Recognition of a bacterial sulfur carrier protein by a nanobody

The surface covered by this nanobody lay along a helix of the target, the sulfur carrier subunit of a bacterial molybdopterin synthase, and extended onto the neighboring strands. It mixed exposed polar side chains with aliphatic and aromatic ones. All structures and binding outcomes described here were computed rather than measured.

The target sequence was: MMSKIRTTIKFFASMKDAIGERERTVLLPEGSNVDYILKDLKNQYPKLAKMIDCSFIALNEEYALKHTLLKEGDSLAIIPPVSGG

The starting nanobody was: QVQLQESGGGLVQAGGSLRLSCAASGNTDDIGPMGWYRQAPGKERELVASISTIGLTKYADSVKGRFTISRDNAKNTVYLQMNSLKPEDTAVYYCAAMIFDDGDRSALDESSYDYWGQGTQVTVSS

Computed backbone of the complex, before any changes:
């Protein structure tokens, strides 16, 4: 049996508007990192790739790098920049 | 290697419903997006619906509002709930899965899918 971890993804501002949801709880393979989620989003929404690349990423309310591993119960926030910047 | 096994096809009257399932087995750790394609006699295979690992979905225009794709990552299984079926929905339905890797590939592109099931027949009579 393969181990899965539960992660909550929170979408803010224009990311929330583009995705149509404020948050989503997902089951991911154990060993998944932040980049796993970002790549999944870009695969499904290619036109959001630039917005995602420029977004501030917070894991449990602290800045996170793409290679940061996810743990059971983690909360990941994707916070896009304001337009015009 | 990944093996995909579809089930749930069959004969149904127009207006009826069917639920397709696709179970993935084998080395499933790296499975990314999954989807359903269909091929009617004499036609090219077409995307019906796709779902990302985090549950984001896309649908062909012809099935929006009638079909719902869902996914249980704990079971490595994808589902297609088909409601309000029409004779035009008659086809062999194929499950497909894409492996996540370092490349950027689109879940909307048939050539991006690495594994395919054998298909299950759905026949909708008028």

Residues are numbered sequentially along each chain, not by an antibody scheme. The binder's CDR2 loop made most of the initial contacts, notably with the target's Asp40, Gln44 and Tyr45, assisted by CDR3. Each mutant was made from the best binder so far, called the parent, and compared with it.

The first mutant was Ile54→Arg/Leu56→Thr, in CDR2. Ile54 lay against the target's Ile9, Val26, Asp40 and Leu41, while Leu56 met its Tyr45. The pair was predicted to be deleterious, and no reliable complex emerged. A charge among nonpolar groups or a shortened side chain could have been responsible.

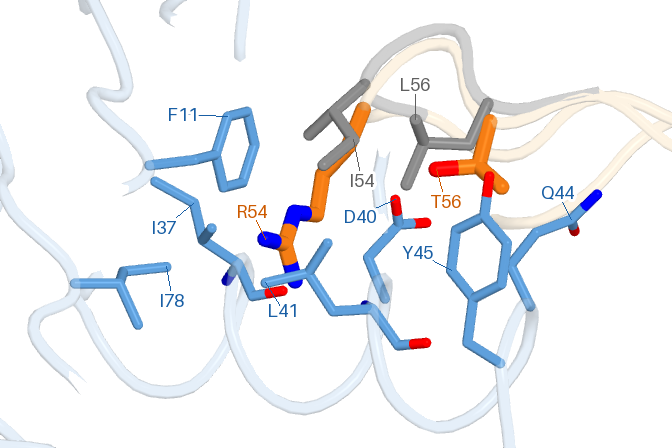
Ile54→Arg/Leu56→Thr is overlaid on the parent's pose near target Leu41 and Tyr45, with old side chains gray, new ones orange and target residues blue. The close-ups each come from a single predicted structure, whose polar contacts are dashed; the discussion ignores those that don't recur across predictions.

In CDR3, Ser106→Asp replaced a residue that only grazed the target's Asn43. This was computed to be unfavorable and left the binding mode uncertain. So faint an original contact offered little explanation.

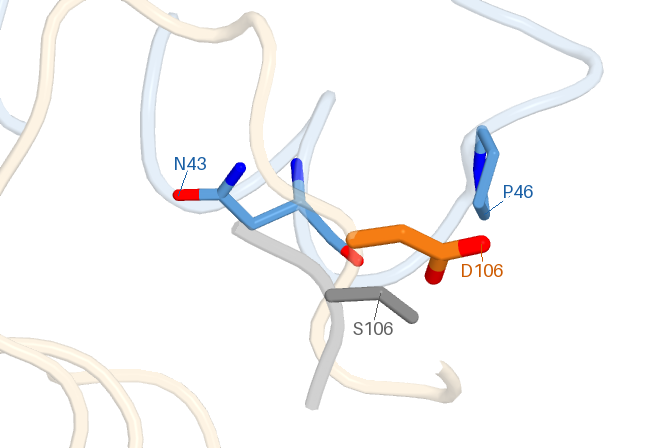
Ser106→Asp is shown with target Asn43 and Pro46.

Ile54→Glu altered the side chain resting on the target's Ile9, Val26 and Leu41. The mutant was less likely to bind, by the model, and could not be placed reliably. A carboxylate was probably ill suited to nonpolar surroundings that also bordered the target's acidic Asp40.

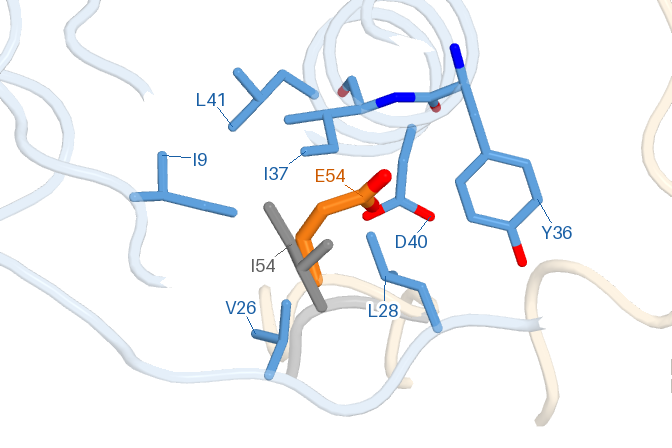
Ile54→Glu is overlaid on the parent's pose among target Ile9, Val26, Asp40 and Leu41.

Ile54→Leu/Phe100→Tyr changed the same residue along with a CDR3 ring that leaned on the target's Tyr36 and Asp40. The combination was predicted to be neutral and was not kept. Leu54 traded the target's Leu41 for Ile37, and Tyr100 hydrogen-bonded to the backbone of target Tyr36 while meeting Lys39 and Asn43. The binder's Lys58 lost target Tyr45, so gains and losses may have canceled.

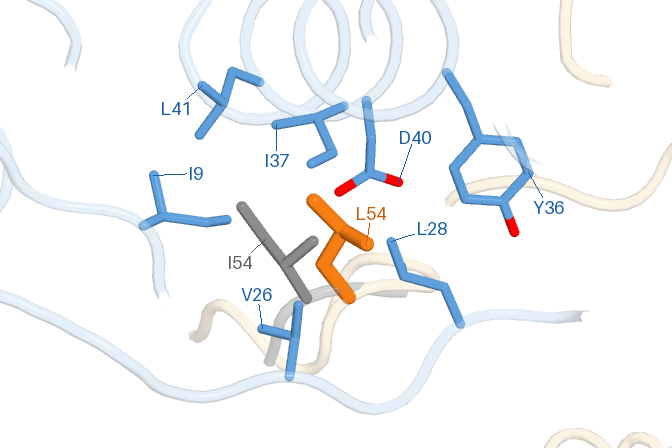
Ile54→Leu is shown with target Ile9, Val26, Ile37 and Leu41.

Leu56→Trp enlarged a residue that touched the target's Tyr45 and made a backbone hydrogen bond to Gln44. The edit was predicted to be damaging, with no dependable pose. The indole may have been too bulky for the site.

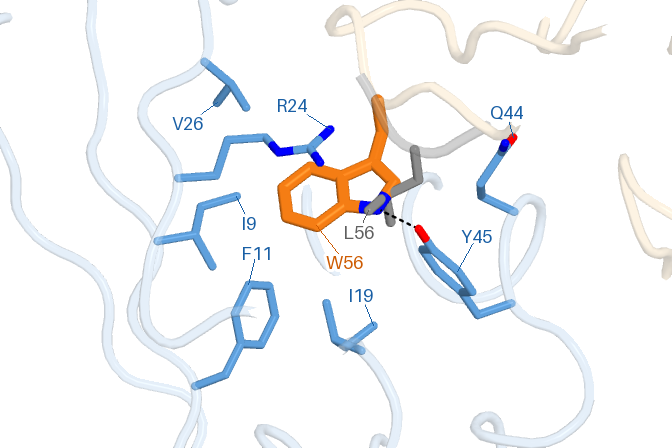
Leu56→Trp is shown with target Phe11, Ile19, Arg24 and Tyr45.

Next door, Thr57→Ser trimmed a CDR2 residue that merely brushed the target's Gln44 and Tyr45. It was predicted to be tolerated, without displacing the parent. Serine remained equally peripheral, suggesting that the lost methyl group had contributed little.

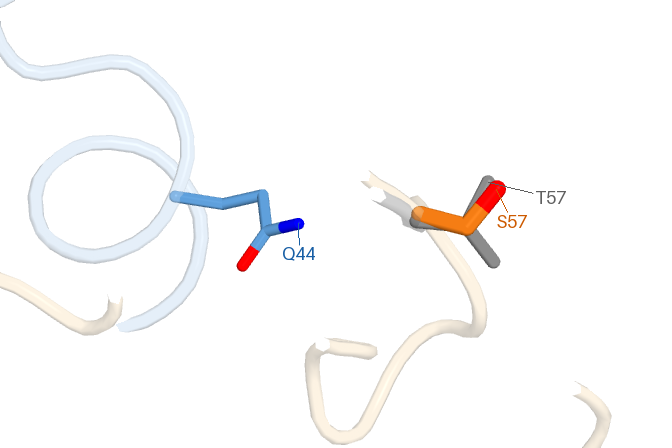
Thr57→Ser is shown beside target Gln44.

Thr57→Gln put a longer side chain at that lightly engaged position. The computed effect was neutral, and the parent stayed. Glutamine found no firmer contact. Elsewhere, binder Ser50 and Leu108 engaged target Gln44 and Pro46 respectively, while binder Thr53 slipped off target Tyr36.

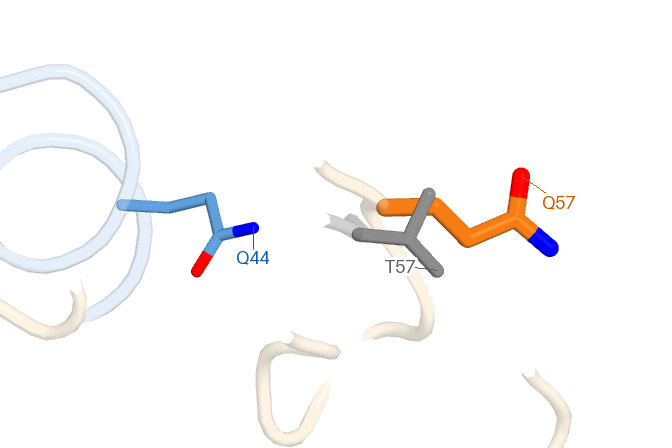
Thr57→Gln is shown beside target Gln44.

Leu56→Phe/Thr57→Val changed both neighbors facing the target's Gln44 and Tyr45. Predicted to be beneficial, this mutant became the parent. Phe56 kept those partners and reached the target's Ile9, Phe11, Ile19, Arg24 and Leu41. Val57 formed a backbone hydrogen bond to target Tyr45, and the binder's Ser50 and Ser52 added others to Gln44. The ring plausibly filled a hydrophobic pocket while the loop settled closer, although the two edits could not be credited separately.

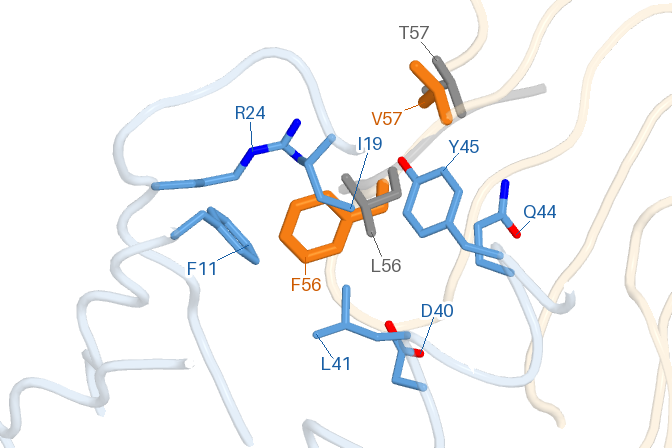
Leu56→Phe/Thr57→Val is shown with target Phe11, Ile19, Leu41 and Tyr45.

Phe100→Asn removed the ring that now lay across the target's Tyr36, Lys39 and Asp40. The mutant was about as likely to bind, by the model, and was set aside. Asn100 only skimmed target Asn43, and binder Thr53 lost a hydrogen bond to Asp40. The ring's contacts were apparently dispensable.

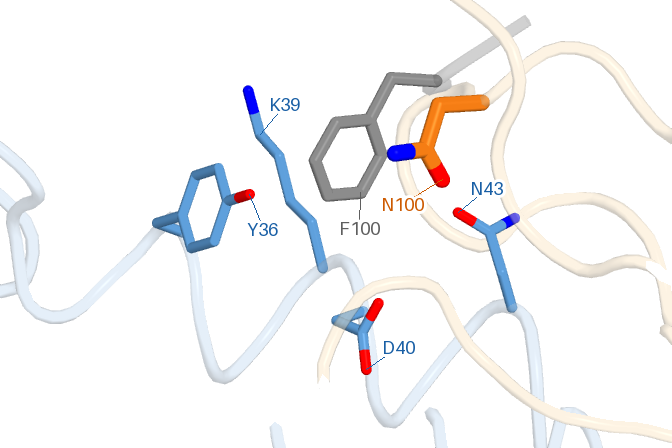
Phe100→Asn is shown with target Tyr36, Lys39, Asp40 and Asn43.

Phe56→Arg/Phe100→Tyr replaced both the ring in the target's pocket and the ring on its helix. This was computed to be strongly unfavorable, and no credible complex formed. Since Tyr100 had appeared in a neutral mutant, the likelier cause was arginine's charge entering a nonpolar site beside the target's Arg24.

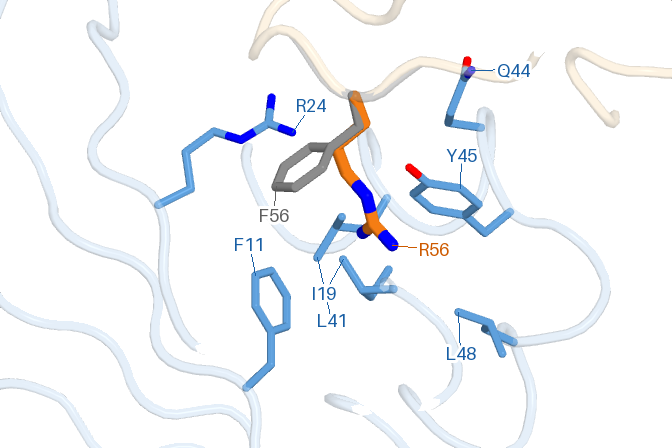
Phe56→Arg is overlaid on the parent's pose among target Phe11, Ile19, Arg24 and Leu41.

Ser106→Asp was tried again in this parent, where the serine rested on the target's Pro46. It was predicted to be deleterious, once more without a settled pose. Taking a carboxylate partly out of water near the proline may have been costly.

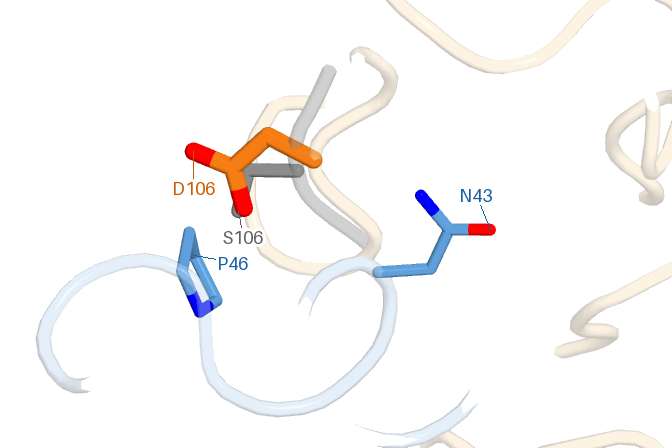
Ser106→Asp is shown near target Asn43 and Pro46.

Gly55→Leu added a side chain to a CDR2 residue whose backbone hydrogen-bonded to the target's Arg24. The edit was predicted to be neutral and was not retained. That bond survived, and leucine found no new partner, probably because it pointed away from the target.

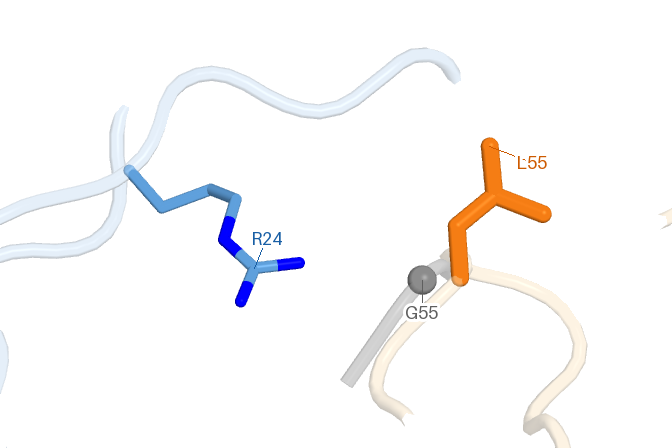
Gly55→Leu is shown with target Arg24.

Gly55→Pro altered the same link to target Arg24. This mutant was far less likely to bind, by the model, and its placement was unresolved. As leucine had fitted, the trouble probably lay in proline's constrained backbone and missing amide hydrogen.

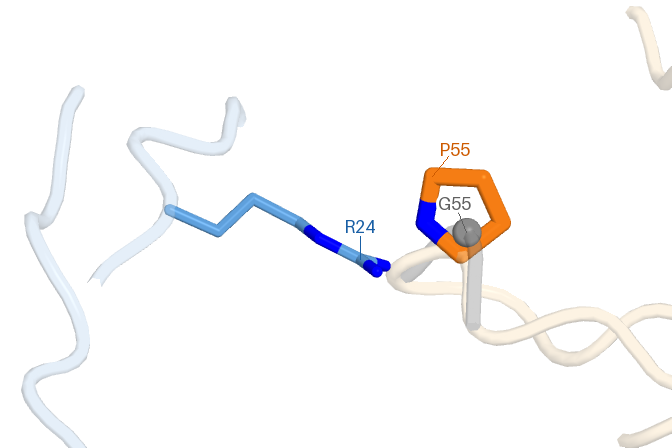
Gly55→Pro is shown with target Arg24.

Phe56→Leu/Lys58→Asn exchanged the pocket ring and a CDR2 lysine in marginal contact with the target's Gln44. The pair was predicted to be tolerated, and the parent was unchanged. Leu56 covered less of the pocket but held target Ile19, Leu41 and Tyr45. Asn58 hydrogen-bonded to the backbone of target Gln44 and met Tyr45, perhaps compensating.

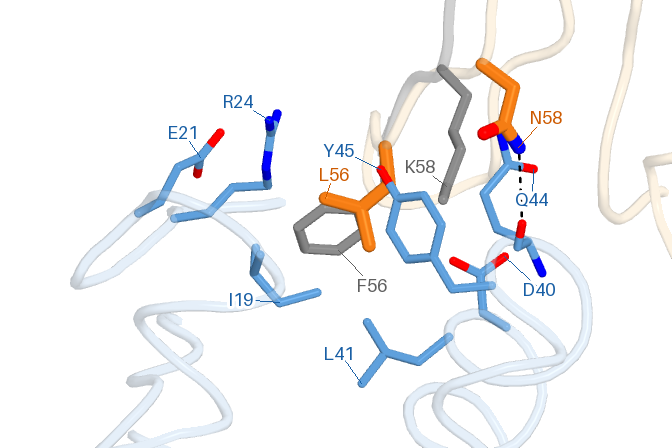
Phe56→Leu/Lys58→Asn is shown with target Ile19, Leu41, Gln44 and Tyr45.

Met98→His replaced a CDR3 side chain lying against the target's Asn43. It was predicted to be highly advantageous and was carried forward. Histidine itself made only slight contact with Asn43, which binder Phe100 now reached, while binder Thr53, Arg105 and Ser106 each lost an interaction. A polar ring may have suited the nearby amide, but the contacts did not explain so large a gain.

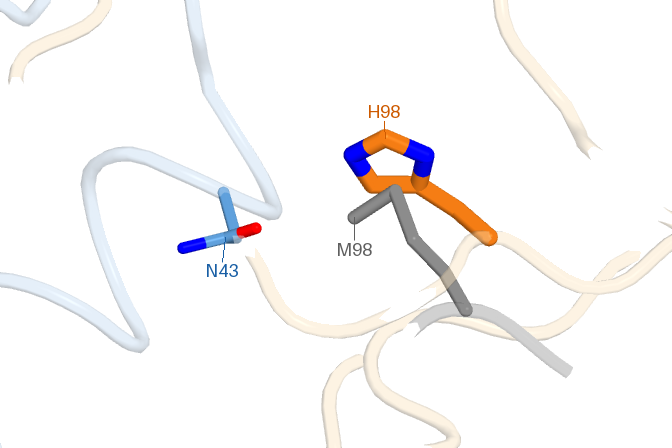
Met98→His is shown beside target Asn43.

Ser50→Asn/Lys58→Arg modified a CDR2 serine bonded to the target's Gln44 through both backbone and side chain, and a lysine at the fringe of Gln44 and Tyr45. The result was computed to be unfavorable. Arg58 gained a hold on target Tyr45, but Asn50 lacked the backbone bond, and binder Ile54 lost target Tyr36, Ile37 and its backbone bond to Asp40. Either larger side chain could have shifted the loop.

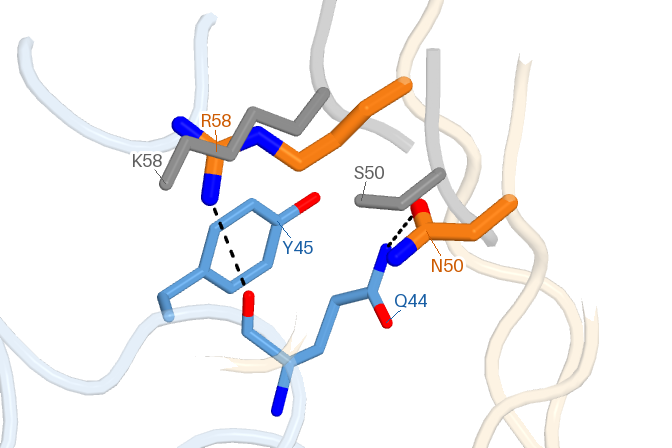
Ser50→Asn/Lys58→Arg is shown with target Gln44 and Tyr45.

Ser50→His changed only the serine bonded to target Gln44. The edit was predicted to be severely damaging, yielding no trustworthy pose. There was probably too little room for a ring in this close polar contact.

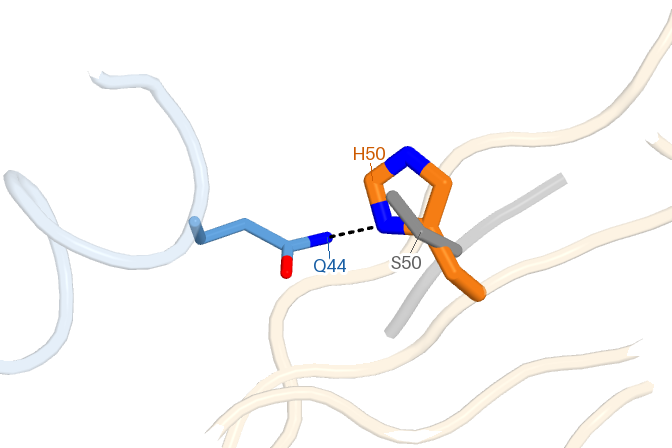
Ser50→His is shown beside target Gln44.

Ile54→Leu was then made alone, with the isoleucine now touching the target's Leu28, Tyr36, Ile37 and Asp40. It was predicted to be beneficial and gave a new parent. Leucine preserved those contacts and added target Val26, presumably because its more distant branch fitted the patch better. The earlier neutral result had involved another parent and a second edit.

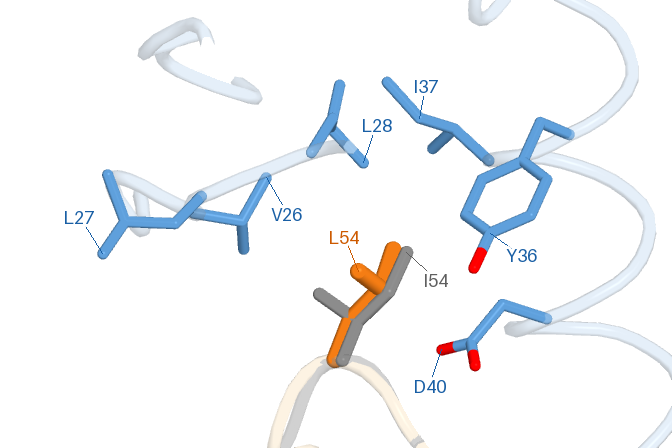
Ile54→Leu is shown among target Val26, Leu28, Tyr36 and Ile37.

Ser52→Gln/Ser106→Gly replaced a CDR2 serine hydrogen-bonded to the target's Asp40 and Gln44, and a CDR3 serine just within reach of its Pro46 and Ala49. The mutant was much less likely to bind, by the model, and had no well-defined pose. Crowding by Gln52 seemed the likelier cause, though added flexibility from glycine could not be excluded.

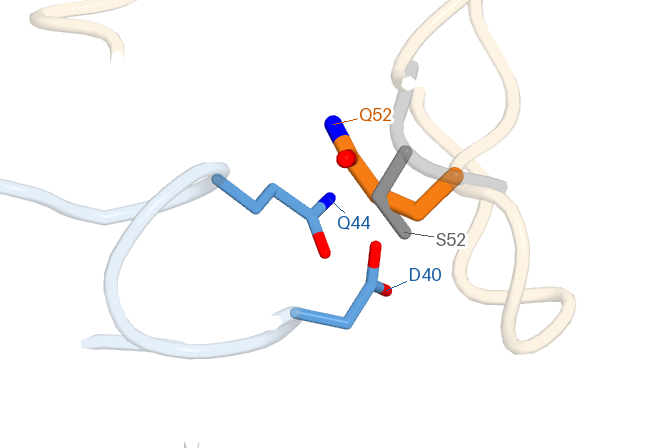
Ser52→Gln is shown with target Asp40 and Gln44.

The best design carried Ile54→Leu/Leu56→Phe/Thr57→Val/Met98→His. It had a confidently modelled interface and was predicted to be far more likely to bind than the starting nanobody.

Its sequence was: QVQLQESGGGLVQAGGSLRLSCAASGNTDDIGPMGWYRQAPGKERELVASISTLGFVKYADSVKGRFTISRDNAKNTVYLQMNSLKPEDTAVYYCAAHIFDDGDRSALDESSYDYWGQGTQVTVSS

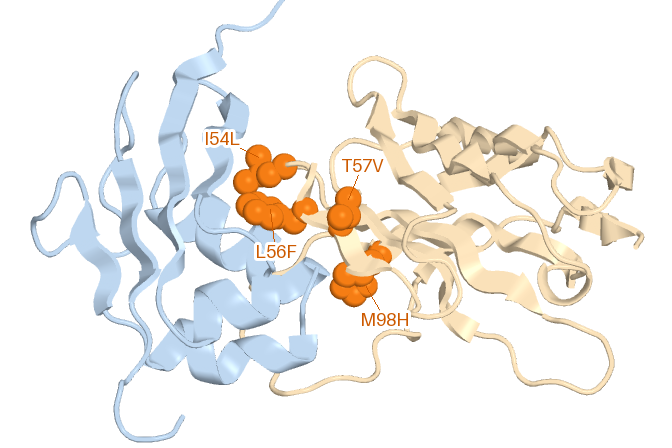
The final complex is shown with the target pale blue, the binder pale orange and the altered side chains as orange spheres.

The predictions favored a binder anchored by two hydrophobic CDR2 side chains: leucine at 54 against the target's Val26, Leu28, Tyr36 and Ile37, and phenylalanine at 56 among its Phe11, Ile19, Leu41 and Tyr45, although leucine served there alongside Asn58. Small serines at binder positions 50 and 52 suited the target's Gln44 and Asp40, and backbone hydrogen bonds from positions 53 through 57, ending at valine, secured the loop. In CDR3, histidine was preferred at 98, where it hydrogen-bonded to target Asn43 in the final model, while position 100 was permissive. The predictions argued against charge at 54 or 56, tryptophan at 56, proline at 55, larger residues at 50 or 52, and aspartate at 106, although the evidence for 52 and for charge at 56 came only from a double mutant in each case.